The starting design is a helical minibinder of 77 residues, modelled against an antirestriction protein from Serratia.

The target sequence: MVNLVNDEDRLSFWLQHFGDIPQWLHLESPIFSWLNLLCKDYHGDYWKFYTLSNGGAFIIPSAEGEYTLFNALNGNSATVGHEAAGIIACLITYSHHACRTECDAIMRIID

The starting binder: QFSFLFKFLKEIFEEIIDYFKSTDDPEEARKFLEELIKKYSPPISLPLKLLELFFEYSGKNPGKIADVLEKFIKLLY

Co-folded model of the target and the binder:
């Protein structure tokens, strides 16, 4: 069952659901930064936090409507709704985090 | 090293896209994701758990998962 998280529980949210993930404290802020980077017209928003009863979490910007995401490095764009925009930002963040912490776990030089 | 692991994740996501486009059965789609999550340990399973959460949020709609992954791949790769 998917549940909306109370704003007052936001700090405990990341620890509760991702406490066993290395560097979990670094999960939230990059999500916002990625949407700011990809969406020119996005200027900040209140985000809704969702969990499943079996653990895990994602966040979605509250402003409904279309988000045009653009990656200047490859020139590709996609127009999506606010839910997909949030999920894409989470996917980027979670995927980058997984790769970075997996590299750290196998003791590789990071540069 | 980042590009190797990031490219590895792309291949997993493409496998999910192909399967979710070919199935109409939400329970089979859910099982597919759960088997992938079991196959990979944290932190590699982290984005897979996100897709499982979104699948439940979307009303167990495999098409929505495939669509968001296609757009993610288009934007990032």
């Amino acid at each position: 069952m998917v549940n909306l998280v109370n704003d007052e529980d936001r700090l405990s949210f990341w620890l509760q659901h991702f406490g066993d993930i290395p560097q979990w404290l670094h999960l939230e802020s990059p999500i916002f930064s990625w949407l700011n980077l990809l969406c020119k017209d996005y200027h900040g928003d209140y985000w809704k936090f969702y969990t499943l009863s079996n653990g895990g979490a994602f966040i979605i910007p509250s402003a409904e409507g279309e988000y045009t995401l653009f990656n200047a490095l490859n020139g590709n764009s996609a127009t999506v709704g606010h839910e997909a925009a949030g999920i894409i930002a989470c996917l980027i963040t979670y995927s980058h985090h997984a790769c970075r912490t997996e590299c750290d776990a196998i003791m590789r030089i990071i540069d | 090293q980042f590009s190797f692991l990031f490219k590895f994740l792309k291949e997993i996501f493409e496998e999910i896209i192909d399967y979710f486009k070919s199935t109409d059965d939400p329970e089979e789609a859910r099982k597919f994701l759960e088997e992938l999550i079991k196959k990979y340990s944290p932190p590699i399973s982290l984005p897979l758990k996100l897709l499982e959460l979104f699948f439940e949020y979307s009303g167990k709609n495999p098409g929505k998962i495939a669509d968001v992954l296609e757009k993610f791949i288009k934007l990032l790769y």

All structures and binding effects here are computed predictions, not experimental findings.

The binder's third helix lies across the target's Ile87, Leu91 and Tyr94 and reaches the strands bearing Leu52 and Phe58. Its fourth helix covers the target's Ile88 and Ile92, ending in hydrogen bonds to nearby asparagines, while its first rests around the target's Cys99. Each round changes the best binder so far, which we call the reference.

The binder's Pro47 rests on the target's Tyr94. After changing Pro47 to Ile, how well does it bind? Probably about as well as before, so the reference stays. Isoleucine meets the same tyrosine and seems to add little.

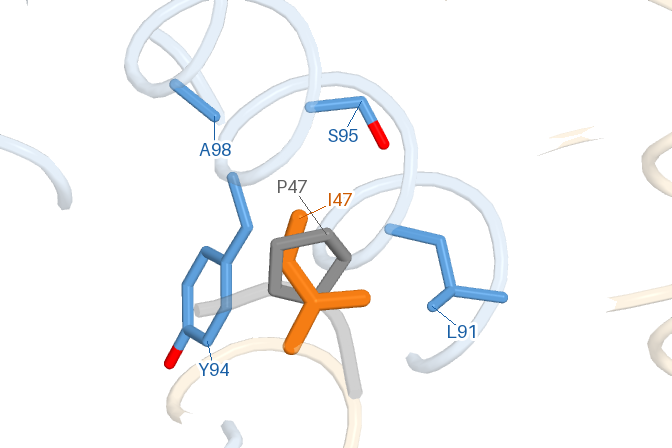
Pro47 to Ile near the target's Leu91, Tyr94 and Ser95, with the old side chain gray, the new one orange and target residues blue. These views use one predicted model apiece and draw its polar contacts as dashes; the description keeps to bonds found in a majority of the models.

Do Pro47 to Thr, Glu56 to Val and Val68 to Trp together weaken or strengthen the grip? On the target, the proline touches Tyr94, the glutamate Leu52, and the valine Ala84, Ile87 and Ile88. The predicted grip weakens greatly. Threonine makes only glancing contact, the new valine finds no lasting partner, and tryptophan lies against the target's Ile88 and Leu91. This round alone cannot divide the blame.

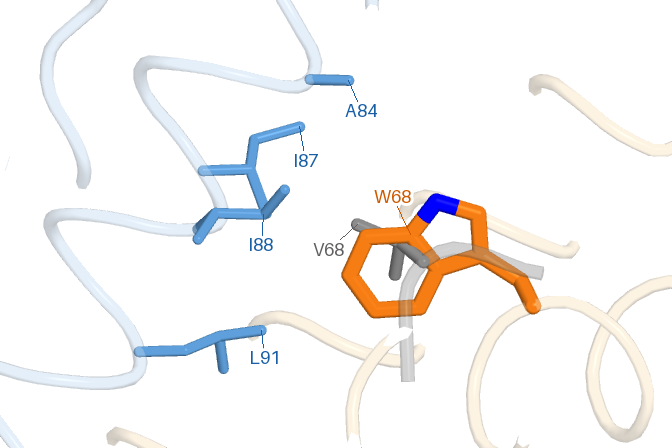
Val68 to Trp beside the target's Ala84, Ile87, Ile88 and Leu91.

What should we expect from Val68 to Trp alone, at that seat on the target's Ala84, Ile87 and Ile88? Probably much weaker binding. Tryptophan keeps both isoleucines and reaches the target's Leu91, but the binder's Lys71 leaves the target's Ala78 and Val80. The ring is probably too bulky for the fourth helix to sit as before.

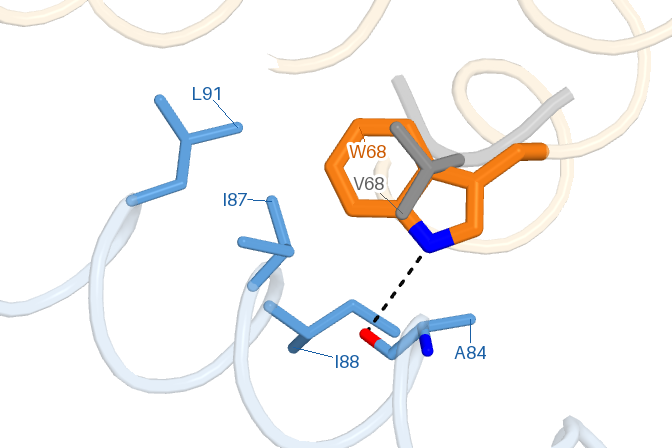
Val68 to Trp alone, with the target's Ala84, Ile87, Ile88 and Leu91.

Would Gln1 to Glu, Tyr57 to Glu and Lys71 to Gly make the binder better? On the target, glutamine touches Cys103 and lysine Ala78 and Val80, while tyrosine sits among Val2, Tyr50 and Phe58 and hydrogen bonds to Glu83. Probably not; it looks worse. Positions 1 and 71 largely lose contact, and Glu57 puts a negative charge beside the target's Glu83. Repulsion and lost packing may both contribute.

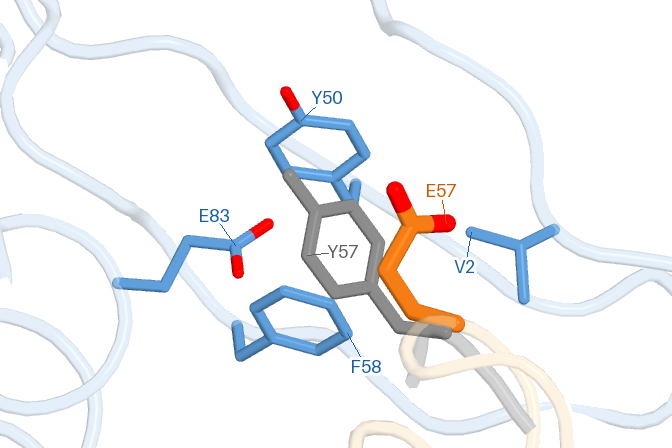
Tyr57 to Glu among the target's Val2, Tyr50, Phe58 and Glu83.

Do Leu9 to Ile, Pro47 to Ile and Phe72 to Ile bring stronger binding than the reference? Leucine touches the target's Ser95, proline its Tyr94, and phenylalanine its Leu91 and Ile92. No, predicted binding weakens. Ile47 spreads onto the target's Leu91 and Ser95, but Ile9 only grazes that serine, and Ile72 trades the ring's partners for the target's Ile88. Since Ile47 was neutral alone, suspicion falls on the other two.

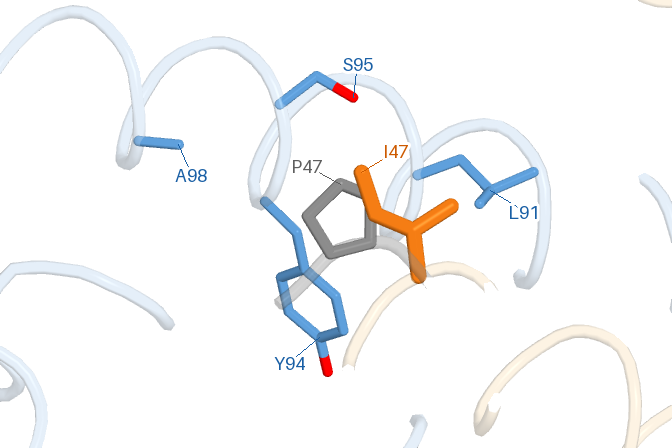
Pro47 to Ile against the target's Leu91, Tyr94, Ser95 and Ala98.

Do Leu46 to Lys, Pro47 to Lys and Val68 to Gly compromise recognition? Leucine lies on the target's Phe18 and Tyr94, proline shares that tyrosine, and valine covers the target's Ala84, Ile87 and Ile88. Yes, predicted recognition suffers badly. The binder shifts, with Lys46 forming a salt bridge to the target's Glu102, Lys47 meeting its Ser95, and Gly68 holding nothing. Removing several nonpolar supports at once may unseat it.

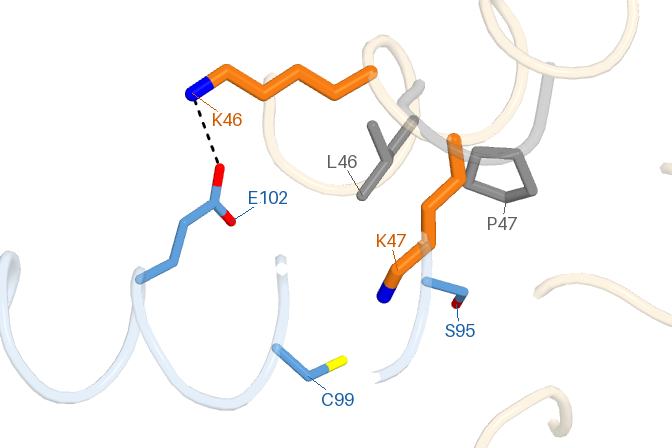
Leu46 to Lys and Pro47 to Lys near the target's Ser95, Cys99 and Glu102, with the old binder laid onto the new pose.

The binder's Leu5 touches the target's Cys99 and Glu102, Glu52 brushes the target's Asn54, and Phe55 has no regular partner. After Leu5 to Met, Glu52 to Phe and Phe55 to Leu, how well does it bind? Probably much as before. Methionine keeps the same partners, Phe52 reaches the target's Leu52, and Leu55 stays off the interface, so the central packing seems little altered.

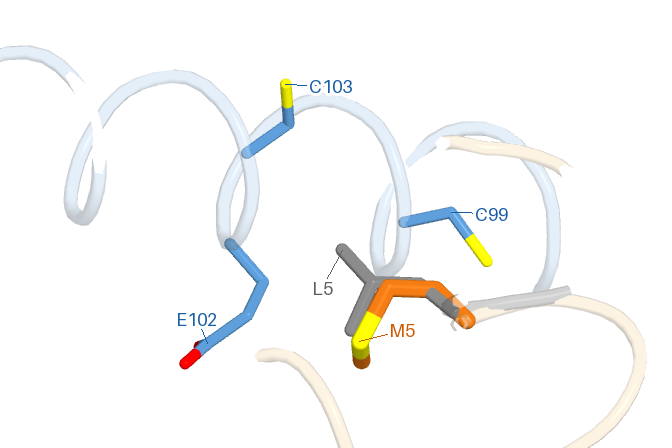
Leu5 to Met beside the target's Cys99, Glu102 and Cys103.

Do Val68 to Ser, Leu76 to Met and Tyr77 to Phe loosen or tighten the hold? On the target, valine covers Ala84, Ile87 and Ile88, leucine touches Ile92, and tyrosine skims Asn74. They are predicted to loosen it. Methionine keeps Ile92 and phenylalanine remains peripheral, but serine hardly reaches valine's old partners. A small polar group on that greasy patch is the likeliest cost.

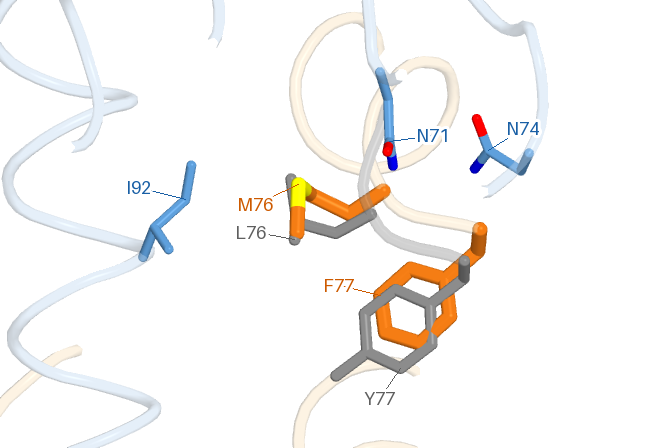
Leu76 to Met and Tyr77 to Phe near the target's Asn71, Asn74 and Ile92.

What might Leu76 to Phe do, given that the leucine rests only on the target's Ile92? Probably strengthen binding, and this design replaces the start as the reference. The ring keeps Ile92 and adds the target's Trp34, Leu38 and Ile88, apparently filling a hydrophobic hollow that leucine left partly empty.

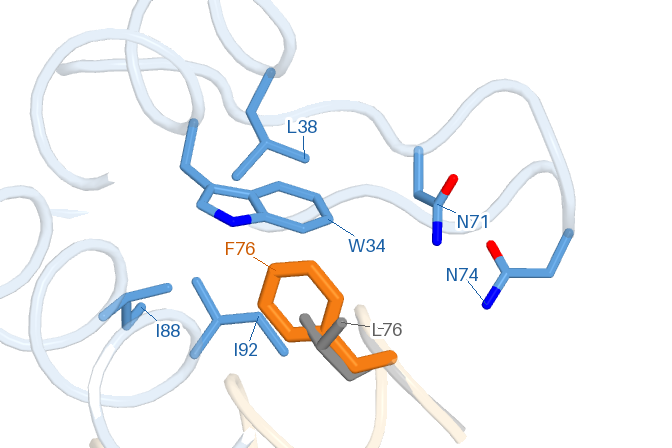
Leu76 to Phe among the target's Trp34, Leu38, Ile88 and Ile92.

Would Phe72 to Leu, replacing the ring on the target's Leu91 and Ile92, improve the binder? Probably not; it looks worse. Leucine touches the same residues, so the list of partners does not explain the drop. The broader ring may simply cover them more fully.

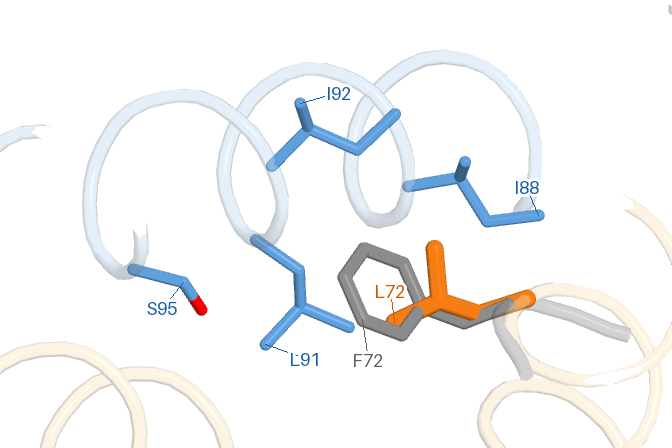
Phe72 to Leu beside the target's Ile88, Leu91, Ile92 and Ser95.

In the current reference, the binder's Pro42 has no consistent target contact. Does Pro42 to Lys bring stronger binding? No, predicted binding matches the reference, and proline stays. Lysine forms a salt bridge with the target's Asp20, but charges at an interface's edge often gain little over being surrounded by water.

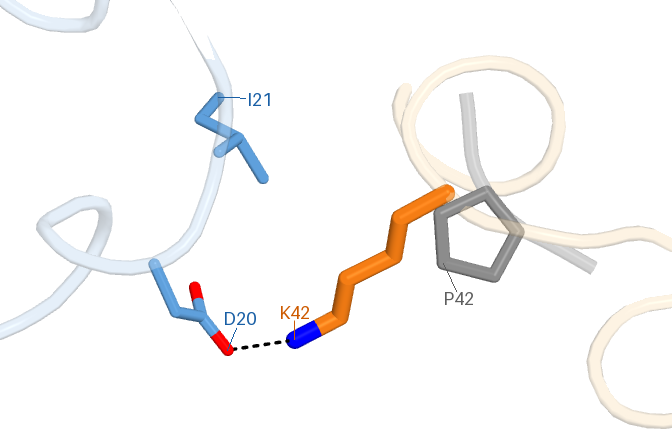
Pro42 to Lys near the target's Asp20 and Ile21.

Does Phe13 to Leu, shrinking a side chain that just grazes the target's Leu91 and Ser95, compromise recognition? No, modelled recognition is unaffected, and the reference stands. Leucine loses even that light touch, which presumably contributed little.

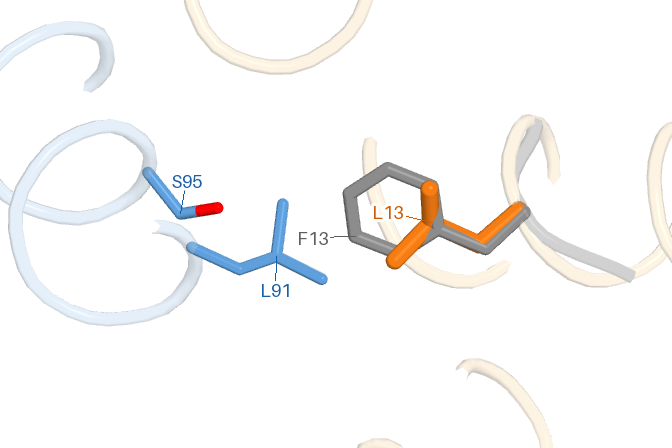
Phe13 to Leu near the target's Leu91 and Ser95.

After Phe2 to Tyr, Phe72 to Val and Phe76 to His, how well does the design bind? On the target, the first ring touches His96 and Cys99, the second Leu91 and Ile92, and the third the hollow by Trp34. Probably less well than before. Tyr2 and His76 both hydrogen bond to the target's His96, while Val72 exchanges the target's Ile92 for Ile88. The new bonds apparently cannot repay the lost hydrophobic surface.

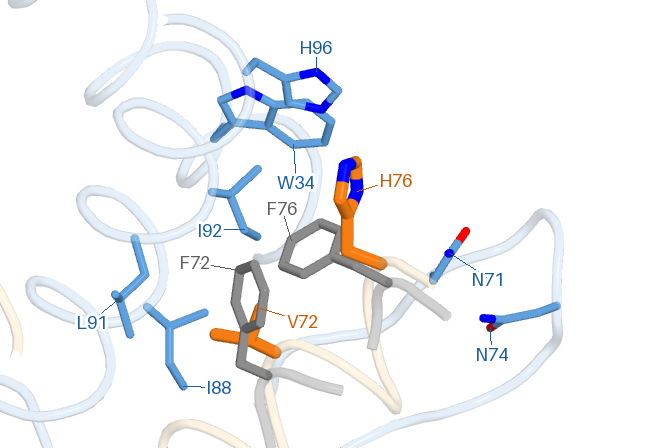
Phe76 to His and Phe72 to Val among the target's Trp34, Ile88, Leu91, Ile92 and His96.

Does Leu5 to Met alone weaken or strengthen the grip, where leucine meets the target's Cys99 and Glu102? Neither; the computed grip is essentially unchanged, and leucine stays. Methionine keeps Cys99 and swaps Glu102 for the target's Cys103, seemingly an even trade.

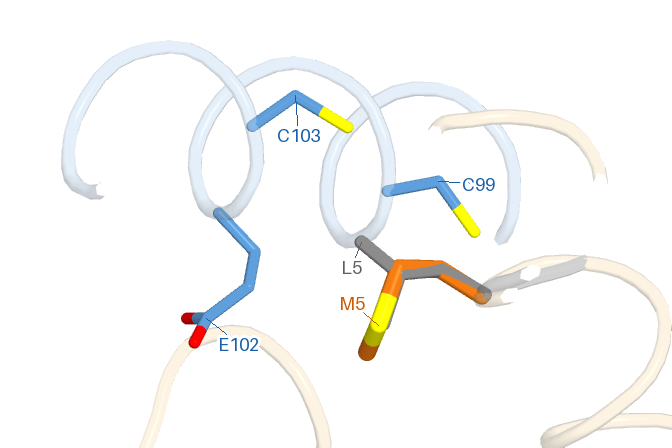
Leu5 to Met alone, with the target's Cys99, Glu102 and Cys103.

What would you expect from Leu50 to Ala, Phe54 to Tyr and Phe76 to Tyr? Leucine touches the target's Phe58, Cys90, Leu91 and Tyr94, Phe54 its Ile87, and Phe76 its Trp34, Leu38, Ile88 and Ile92. Probably stronger binding, and all three changes enter the reference. Ala50 retains only Tyr94, but Tyr54 adds the target's Phe58, and Tyr76 hydrogen bonds to its His96 while keeping Trp34 and Ile92. Alanine may make room for Tyr54, and Tyr76 may usefully combine packing with a polar bond, though no change can be credited alone.

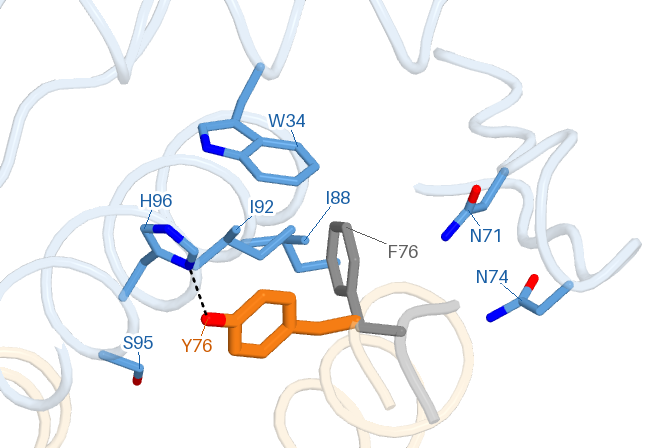
Phe76 to Tyr among the target's Trp34, Ile88, Ile92 and His96.

Would Leu9 to Lys, Glu52 to Tyr and Tyr77 to Thr make a better binder? The old residues touch the target's Ser95, Leu52 and, faintly, Asn74, respectively. Probably not; it looks far worse. Those contacts persist and Lys9 adds the target's Cys99, but the binder's Phe2 loses the target's His96 and Arg100. Partly burying an unpaired charge at position 9 could disturb the first helix, although that change is not tested alone.

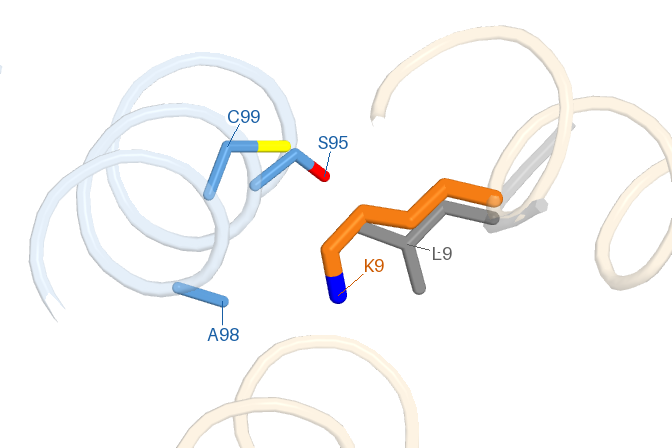
Leu9 to Lys beside the target's Ser95, Ala98 and Cys99.

The binder's Tyr57 now lies against the target's Tyr50, Phe58 and Ile60 and hydrogen bonds to its Glu83. Does Tyr57 to Trp give stronger binding? No, binding is predicted to weaken. Tryptophan keeps all of this and adds the target's Val2, so its own contacts offer no explanation. Small losses elsewhere hint that the larger ring nudges its neighbors.

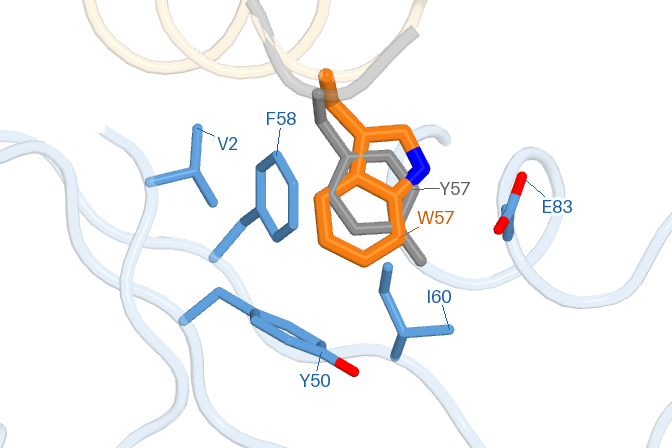
Tyr57 to Trp among the target's Val2, Tyr50, Phe58, Ile60 and Glu83.

Does Leu46 to Lys alone compromise recognition, with leucine now touching the target's Phe18, Ile21 and Tyr94? No, predicted recognition improves, making this the reference. Lysine still lies along Phe18 and Ile21, and adds a salt bridge to the target's Asp20 and a hydrogen bond to its His17 backbone. A greasy stem with a charged tip seems to suit this spot. Its earlier appearance came with two other changes and a shifted pose, which may have hidden the benefit.

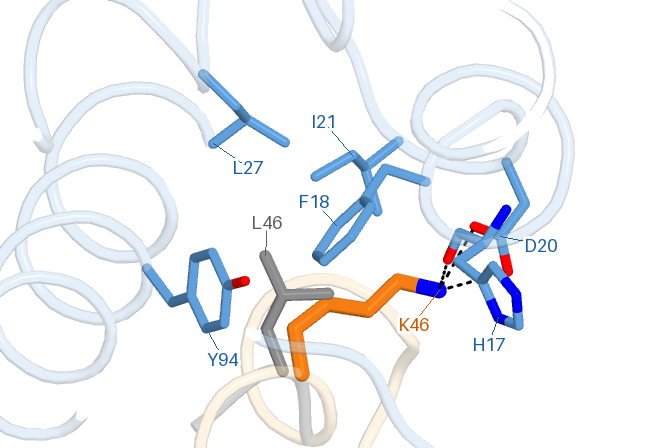
Leu46 to Lys beside the target's His17, Phe18, Asp20 and Ile21.

The binder's Tyr76 rests on the target's Ile92 and hydrogen bonds to its His96. After Tyr76 to Trp, how well does it bind? Probably about as well, so tyrosine stays. Tryptophan touches both residues and the target's Trp34 but lacks the hydrogen bond, and the gain and loss may cancel.

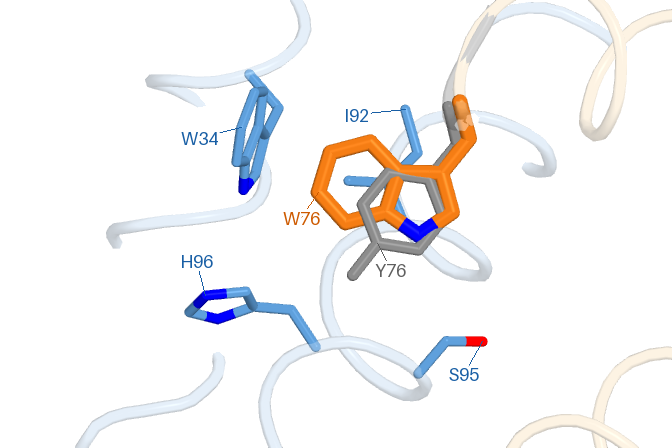
Tyr76 to Trp among the target's Trp34, Ile92, Ser95 and His96.

The best design overall carries Leu46 to Lys, Leu50 to Ala, Phe54 to Tyr and Leu76 to Tyr. It is predicted to bind far better than the start, with a confidently modelled interface.

Its sequence: QFSFLFKFLKEIFEEIIDYFKSTDDPEEARKFLEELIKKYSPPISKPLKALELYFEYSGKNPGKIADVLEKFIKLYY

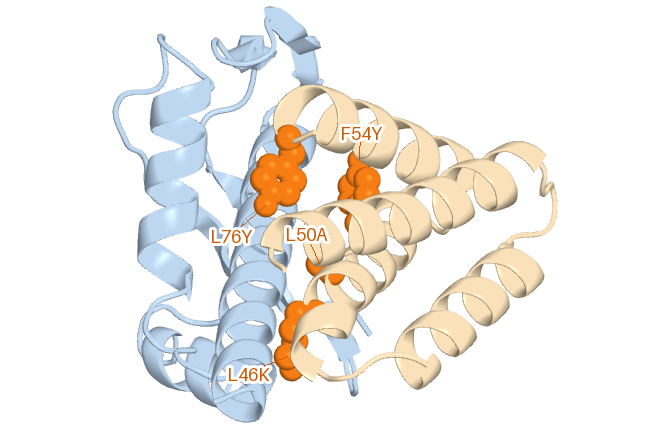
The final complex, with the target pale blue, the binder pale orange and side chains that differ from the start as orange spheres.

For this target, the predictions favor a closely fitted hydrophobic center built from the binder's third and fourth helices. That means a compact valine at 68 against the target's Ala84 and Ile88, phenylalanine at 72 over its Leu91 and Ile92, and a large aromatic at 76 by its Trp34 and His96. Polar groups do best when they come with packing, as with tyrosine at 57 bonding to the target's Glu83 and lysine at 46 reaching its Asp20. Alanine at 50 and tyrosine at 54 are favored as a set with tyrosine at 76.

Binder positions 5, 13 and 42 tolerate the single changes tried, as does 47 with isoleucine. The predictions argue against tryptophan at 57 or 68 and a smaller side chain at 72. Less directly, the combined changes warn against serine or glycine at 68, lysine at 9 or 47, and an acid facing the target's Glu83.